The starting design is a 121-residue nanobody against a nuclear transport factor 2 family protein from Actinomycetes, and it has no reliably predicted position on that target. All the structures and effects described here come from computer predictions, not measurements.

Target sequence: MLHVPGRSTNTGDHAGREAVVGFVVKAATLSQGTLKLHVHRVLADDEAAVALATYTATRPDREVPLENNLAHVITMRDGRIAESWLHSRDQYEVDAFWGE

Starting nanobody: QVQLVESGGGLVQAGGSLRLSCAASGFTSDDLNTAWYRQAPGKEREWVAAIYTVVGLIRYADSVKGRFTISRDNAKNTVYLQMNSLKPEDTAVYYCNVLEILFFFDFEFYWGQGTQVTVSA

A model of the two together, with the target as the first chain:
Amino acid sequence: MLHVPGRSTNTGDHAGREAVVGFVVKAATLSQGTLKLHVHRVLADDEAAVALATYTATRPDREVPLENNLAHVITMRDGRIAESWLHSRDQYEVDAFWGE
Amino acid sequence: QVQLVESGGGLVQAGGSLRLSCAASGFTSDDLNTAWYRQAPGKEREWVAAIYTVVGLIRYADSVKGRFTISRDNAKNTVYLQMNSLKPEDTAVYYCNVLEILFFFDFEFYWGQGTQVTVSA
Repeated sequence: MLHVPGRSTNTGDHAGREAVVGFVVKAATLSQGTLKLHVHRVLADDEAAVALATYTATRPDREVPLENNLAHVITMRDGRIAESWLHSRDQYEVDAFWGE
Repeated sequence: QVQLVESGGGLVQAGGSLRLSCAASGFTSDDLNTAWYRQAPGKEREWVAAIYTVVGLIRYADSVKGRFTISRDNAKNTVYLQMNSLKPEDTAVYYCNVLEILFFFDFEFYWGQGTQVTVSA
């Protein structure tokens, strides 16, 4: 099952960034390059940011395209990304699409 | 503005070699994943190989592993696909794709126009 990365350790930007990048790159590969993202809104203060976004993707072995509405929550510490969380509207649909 | 230009395609006999180039410009981030995809007539596009520039992570589809090599020339912002031991089933239009990862993990995808590779028996 493909899990959404989004939890980073207290080790800093590279660990958290690498986890999110790894998810995006894997999603792009599995979807044969059909992955598209639209960021609708970013809300932020000195300690955290939330991106409200939608991504879409298709896969050859999935009959229905995925449209995922999500909130990407990023917490900051000392000017660095401390944690990153991806909150999908329907995680069951997301898990079924990316699973296997 | 972002530009991707593929080159290096052509006609080659089975067992031969070609080197594809993807020259890229106009990106605002160094955080790039460059991939090659291919699409044969009447088939769906399939992923071939990728290189993630920040850590140099390289991956290949099983069908090309050991025959194809992806590399990057940082000075030229160009990614290469060296294709050796070519087979007729490698015949396809080859597309360069760049995933640019932006601030707050936003991202953009960019596609080249494609370059034809034809492998004759």

Residues are numbered sequentially along each chain, not by an antibody scheme. Every mutation is in the nanobody, and the residues it is said to touch belong to the target.

The first mutant changes phenylalanine 109 to glutamine in CDR3, where the uncertain starting pose leaves the old contacts unknown. This is predicted to strengthen binding, and it becomes the best design so far. Gln109 hydrogen bonds to the backbone of Gly33 and Leu35 in a target loop. A phenyl ring cannot make those bonds, which probably explains the gain.

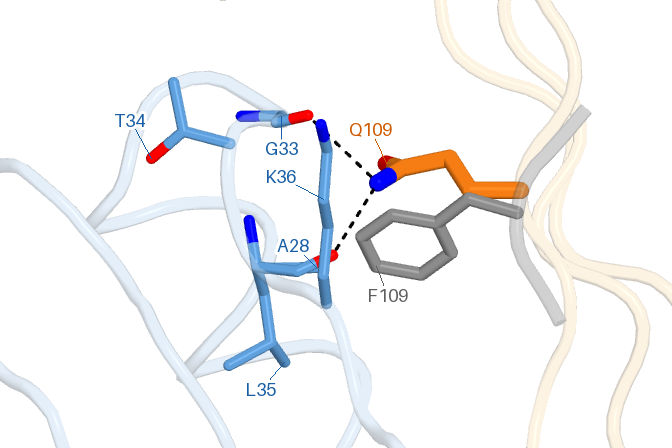
Phenylalanine 109 (gray) to glutamine (orange), with target residues including Gly33 and Leu35 in blue. These views use one predicted model apiece and draw its polar contacts as dashes; the description keeps to bonds found in a majority of the models.

With Gln109 carried forward, take phenylalanine 107 to tyrosine. This CDR3 ring rests against Val24, Leu35, Lys36 and Leu37. The mutation is computed to be highly unfavorable, and the pose becomes unreliable. The only addition is a hydroxyl, so this largely nonpolar site may lack room or a partner for it.

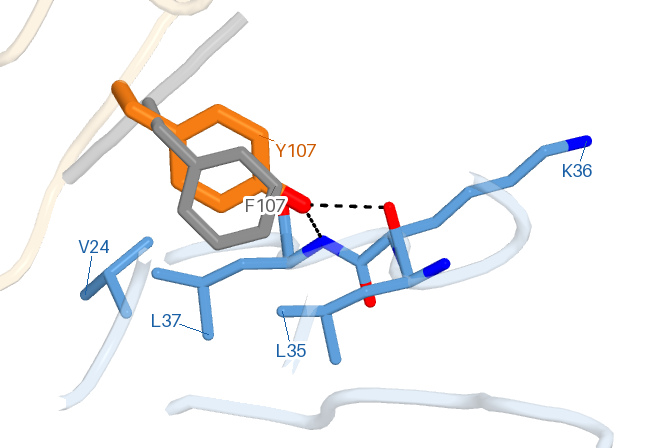
Phenylalanine 107 to tyrosine, with target Val24, Leu35, Lys36 and Leu37.

Another mutant combines phenylalanine 104 to valine with glutamine 109 to asparagine. In CDR3, Phe104 touches Ala49 and Ile74, while Gln109 holds the loop backbone. The pair is predicted to be tolerated, with no real gain, and is not kept. Val104 meets His72 and Ile81, and Asn109 retains only the Leu35 bond. The nanobody's Phe105 trades Val20 for Phe23, Leu37 and Tyr55, which may compensate.

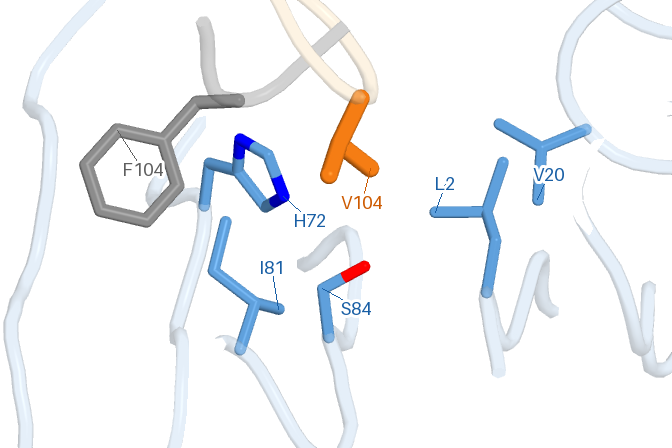
Phenylalanine 104 to valine near target His72 and Ile81, with the old binder laid onto the new pose.

In CDR2, tyrosine 52 to threonine replaces a ring lying on Val21 of the target helix. Predicted binding is essentially unchanged, so Tyr52 stays. Thr52 only grazes Val21 and Val25, while the nanobody's Phe105 picks up Leu2 and Phe23. The ring at 52 seems dispensable.

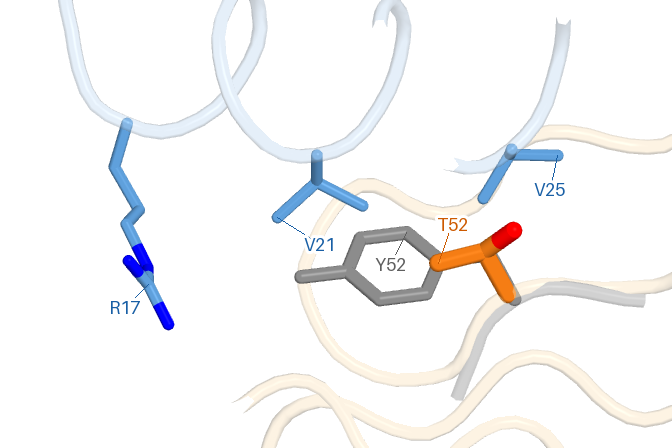
Tyrosine 52 to threonine, with target Arg17, Val21 and Val25.

Now pair aspartate 31 to threonine with phenylalanine 104 to glycine. Asp31, in CDR1, forms a salt bridge with Arg17, and Phe104 contacts Ala49 and Ile74. Together they are expected to reduce affinity. Thr31 has no stable partner, and Gly104 only skims the nearby surface. Either loss could be responsible, and new contacts elsewhere, including a bond from the nanobody's Tyr52 to Thr29, do not make up the difference.

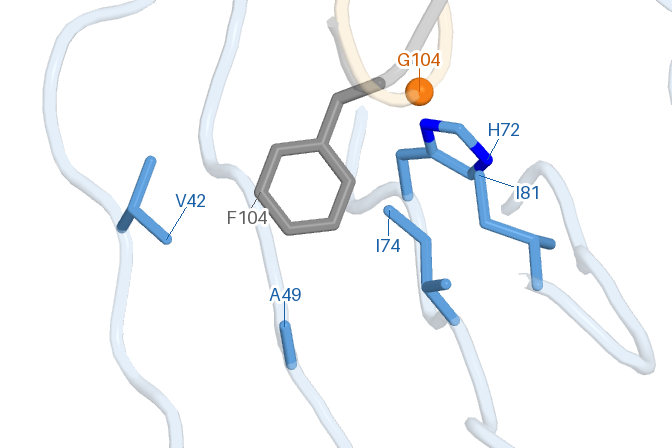
Phenylalanine 104 to glycine, with target Ala49, His72, Ile74 and Ile81.

Aspartate 106 to tryptophan comes with glutamine 109 to histidine. Asp106, in CDR3, lies against Leu37, and Gln109 makes its backbone bonds. The combination is computed to be unfavorable. Trp106 reaches Leu37, Val39 and Ala51 and hydrogen bonds to His72. His109 keeps the Leu35 bond but merely rests on Gly33, and the nanobody's Phe104 leaves Ala49. The added contacts do not account for the decline, and neither mutation can be singled out.

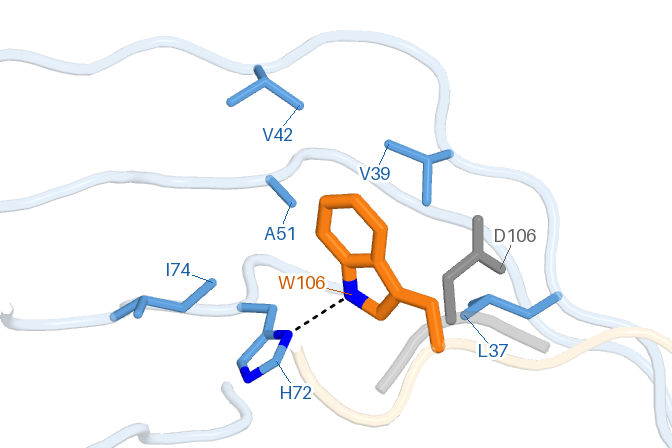
Aspartate 106 to tryptophan, with target Leu37, Val39, Ala51 and His72.

Consider aspartate 31 to arginine with phenylalanine 107 to histidine, replacing the partner of Arg17 and the ring against Val24 and Leu35 through Leu37. Binding is predicted to weaken sharply, and no dependable pose emerges. Arg31 would face a like charge and His107 would bring polarity to a greasy patch, so both are plausible causes.

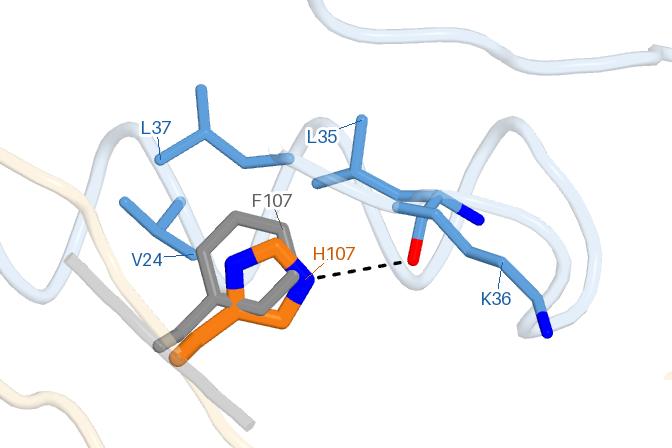
Phenylalanine 107 to histidine, with target Val24, Leu35, Lys36 and Leu37.

Aspartate 31 to asparagine, by itself, gives the partner of Arg17 a similar shape without the charge. It is predicted to be damaging. Asn31 just brushes Arg17 and Val21, although the nanobody's Leu99 and Ile101 gain contact with Val24. That suggests the charge itself matters.

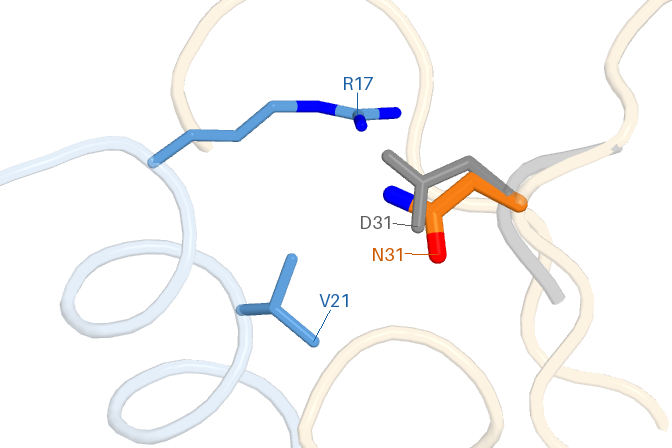
Aspartate 31 to asparagine, with target Arg17 and Val21.

Aspartate 31 to isoleucine puts a branched hydrocarbon in place of the same salt-bridging residue. Affinity is expected to fall steeply, and the nanobody can no longer be placed with confidence. Isoleucine offers Arg17 neither charge nor hydrogen bonds, which may be why it fares worse than asparagine.

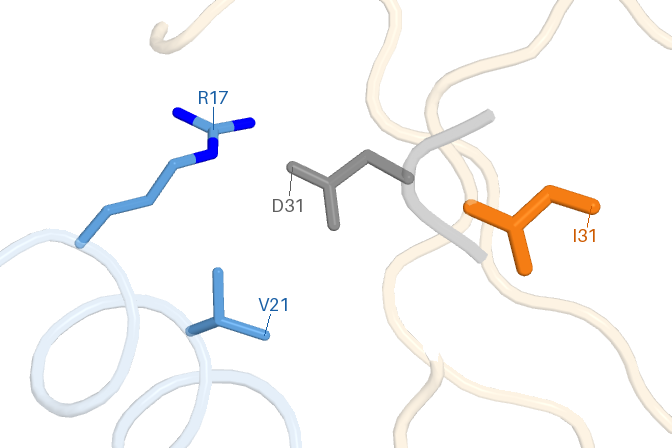
Aspartate 31 to isoleucine near target Arg17 and Val21, with the mutant laid onto the earlier design's pose.

Combining aspartate 31 to asparagine with phenylalanine 107 to tyrosine alters both the Arg17 contact and the ring beside Val24 and Leu37. The result is computed to be very unfavorable, with an uncertain pose. Tyr107 alone already does this much, so it is probably sufficient here.

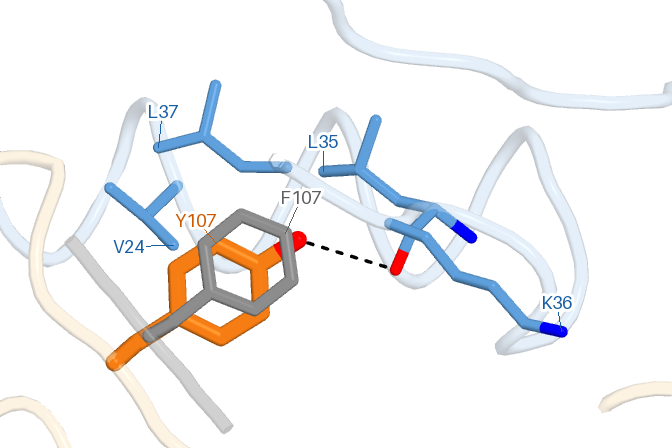
Phenylalanine 107 to tyrosine in the double mutant, with target Val24, Leu35, Lys36 and Leu37.

Leucine 99 to phenylalanine enlarges a CDR3 residue in only faint contact with Val24, Val25 and Ala28. This is predicted to weaken binding. Phe99 does settle against Val24, Ala28 and Leu35, but the nanobody's framework Tyr37 loses its hydrogen bond to the Gly33 backbone. The extra bulk may disturb the fit along that loop.

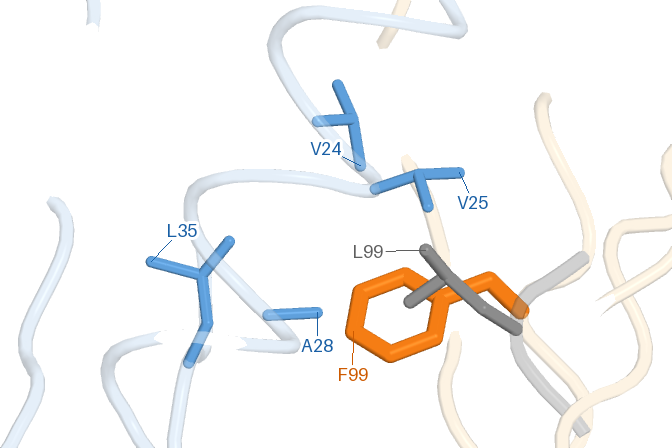
Leucine 99 to phenylalanine, with target Val24, Val25, Ala28 and Leu35.

Next comes aspartate 31 to glutamate with tyrosine 52 to phenylalanine, at the residues touching Arg17 and Val21 respectively. The pair is expected to reduce affinity. Glu31 preserves the salt bridge, Phe52 shifts to Val25, and the nanobody's Gln109 loses its Gly33 bond. Either the longer acid or the missing hydroxyl could be nudging the pose, so keeping the charge does not guarantee the fit.

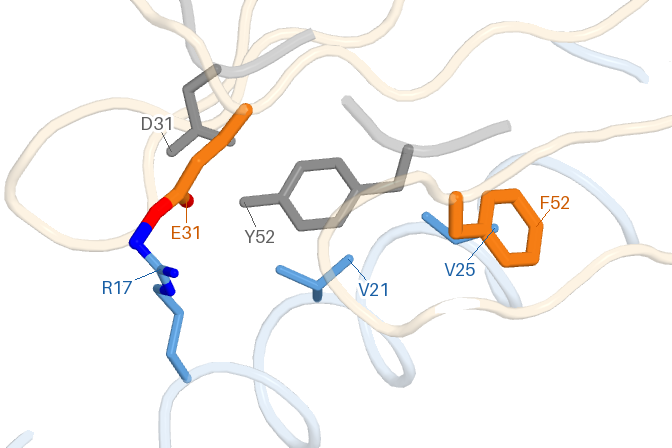
Aspartate 31 to glutamate and tyrosine 52 to phenylalanine, with target Arg17, Val21 and Val25.

Aspartate 31 to glutamine swaps the acid facing Arg17 for a longer, neutral amide. The change is computed to be unfavorable. Gln31 finds no lasting contact, and although the nanobody's Tyr52, Val54 and Leu99 gain contacts along the helix, these apparently cannot replace the salt bridge.

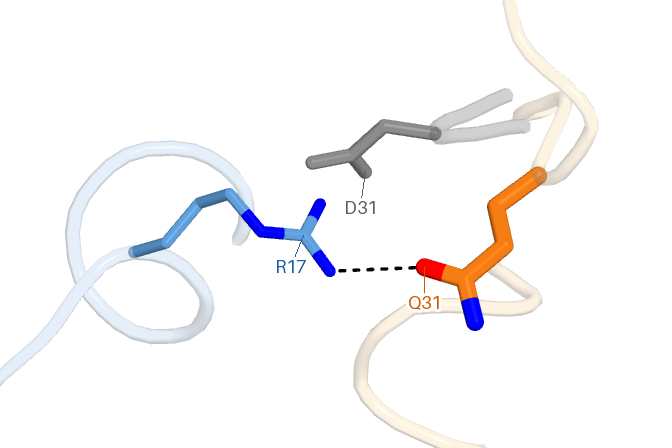
Aspartate 31 to glutamine near target Arg17, with the old binder laid onto the new pose.

Within CDR2, tyrosine 52 to phenylalanine is paired with arginine 59 to tyrosine. Tyr52 sits on Val21, while Arg59 lightly touches Val25 and Thr29. This mutant is predicted to be severely damaging and has no trustworthy pose. Phe52 retains a pose alongside Glu31, which casts suspicion on Tyr59, but the slight contacts of Arg59 do not explain so large an effect.

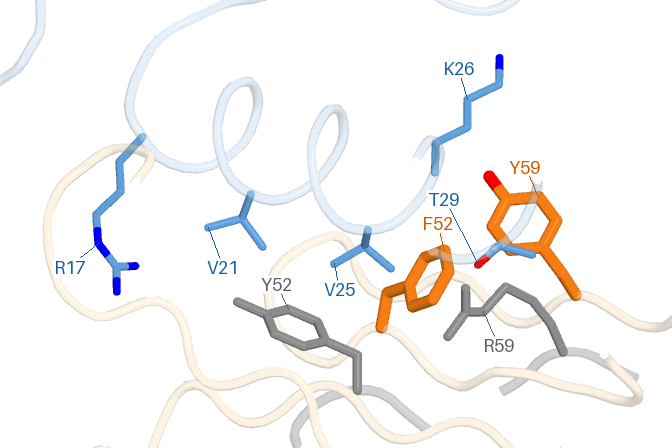
Tyrosine 52 to phenylalanine and arginine 59 to tyrosine, with target Val21, Val25, Lys26 and Thr29.

Aspartate 106 to serine shrinks and neutralizes the side chain against Leu37. It is predicted to be tolerated, without an advantage, and is not carried forward. Ser106 hardly reaches Leu37, so the aspartate probably contributes little.

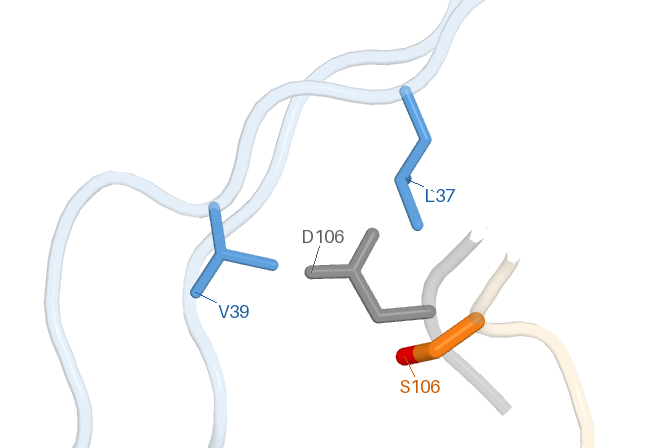
Aspartate 106 to serine, with target Leu37 and Val39.

Then there is valine 55 to isoleucine with aspartate 106 to tyrosine. Val55, in CDR2, contacts Glu18, and Asp106 contacts Leu37. The pair is expected to enhance affinity, and both mutations join the best design so far.

Ile55 stays on Glu18, while Tyr106 covers Leu37, Val39 and His72 and hydrogen bonds to His72. The nanobody's Phe104 trades Ala49 for Val20 and Ser84, its Phe107 leaves Lys36, and its Gln109 loses the Gly33 bond. Tyrosine plausibly suits these strands by combining a nonpolar ring with a polar tip. Still, neither mutation is tested alone, and Trp106 makes similar contacts in a mutant that fares worse.

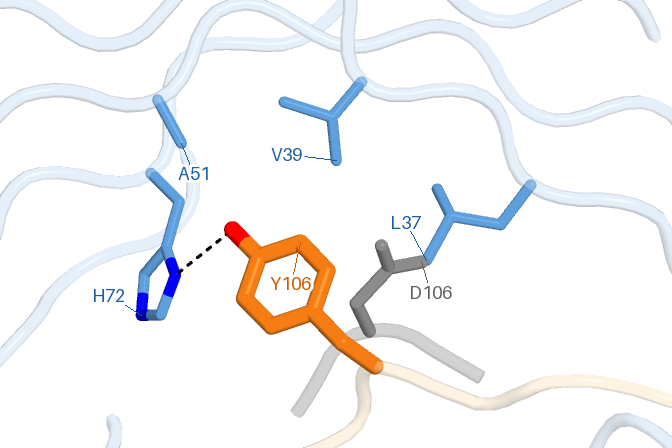
Aspartate 106 to tyrosine, with target Leu37, Val39, Ala51 and His72.

On this new background, phenylalanine 105 to glycine removes a CDR3 ring nestled among Leu2, Val20, Phe23, Val24, Leu37, His72 and Leu86. Binding is predicted to weaken. Gly105 scarcely meets Val20 and Val24, and the nanobody's Phe103 and Phe104 also lose contacts. The ring likely both fills the space between helix and strands and steadies its neighbors.

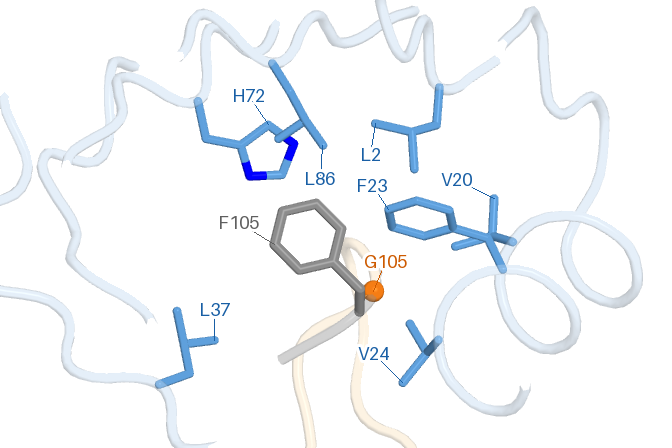
Phenylalanine 105 to glycine, with target Leu2, Val20, Phe23, Val24, Leu37, His72 and Leu86.

Phenylalanine 104 to tyrosine adds a hydroxyl to the ring now touching Val20, His72, Ile74, Ile81 and Ser84. This is predicted to be advantageous, so Tyr104 enters the best design so far. It exchanges Ile74 for Leu2 and hydrogen bonds to Ser84, while the nanobody's Gln109 regains its Gly33 bond and its Leu99 meets Val25. The hydroxyl has a partner here, which probably explains the contrast with position 107.

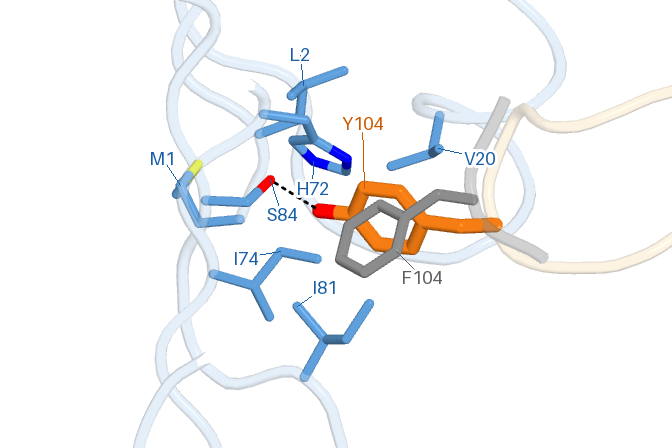
Phenylalanine 104 to tyrosine, with target Leu2, Val20, His72, Ile81 and Ser84.

From there, leucine 99 to phenylalanine is combined with phenylalanine 107 to isoleucine. Leu99 touches Val25, and Phe107 spans Val24, Leu35 and Leu37. The pair is computed to be strongly unfavorable. Phe99 only skims Val24 and Ala28, Ile107 keeps just Val24, and the nanobody's Gln109 loses the Gly33 bond. Isoleucine may lack the reach of the ring, though Phe99 is also detrimental alone on the earlier background.

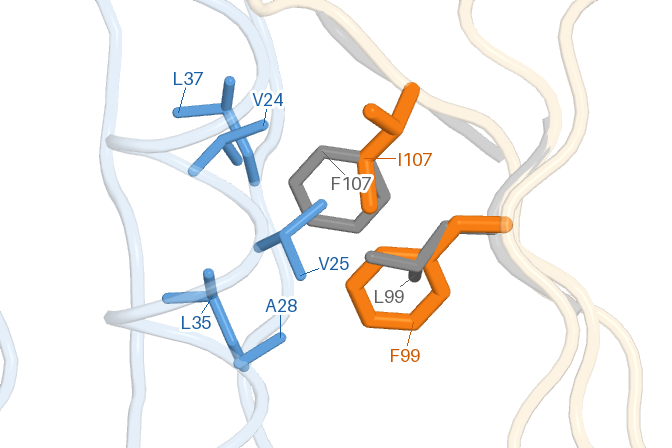
Phenylalanine 107 to isoleucine and leucine 99 to phenylalanine, with target Val24, Val25, Ala28, Leu35 and Leu37.

The best design overall carries valine 55 to isoleucine, phenylalanine 104 to tyrosine, aspartate 106 to tyrosine and phenylalanine 109 to glutamine. It has a confidently modelled interface and is predicted to bind far better than the start.

Final nanobody: QVQLVESGGGLVQAGGSLRLSCAASGFTSDDLNTAWYRQAPGKEREWVAAIYTVIGLIRYADSVKGRFTISRDNAKNTVYLQMNSLKPEDTAVYYCNVLEILFYFYFEQYWGQGTQVTVSA

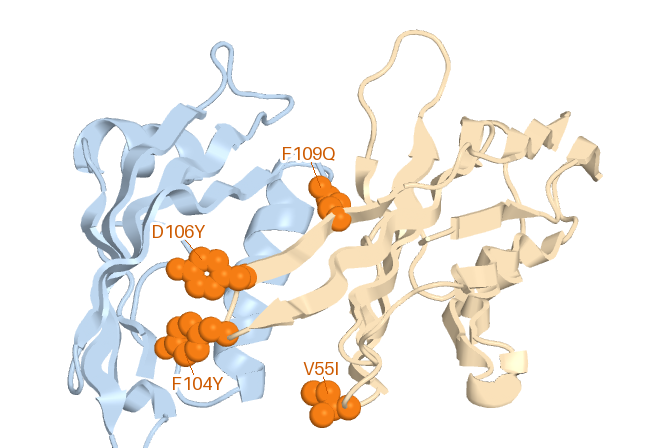
The final complex, with the target pale blue, the nanobody pale orange and the side chains that differ from the start as orange spheres.

For this target, the predictions favor a run of CDR3 aromatics across the helix and strands. Phe105 fills the central hydrophobic site, and Phe107 covers Val24, Leu35 and Leu37. Tyrosine suits positions with a hydrogen bond partner: 104 beside Ser84 and, less certainly, 106 beside His72.

Around that core, they favor Asp31 opposite the target's Arg17, and an amide such as Gln109 against the backbone of Gly33 and Leu35. The nanobody's framework Tyr37, Arg45 and Trp47 also hydrogen bond to that loop, at Gln32 and Gly33. Position 52 appears less demanding, since threonine is tolerated there.

The predictions argue against removing the charge at 31, adding a hydroxyl at 107, stripping the ring from 105 or putting phenylalanine at 99. Extra contacts alone are a poor guide, especially when they come at the cost of the Arg17 salt bridge.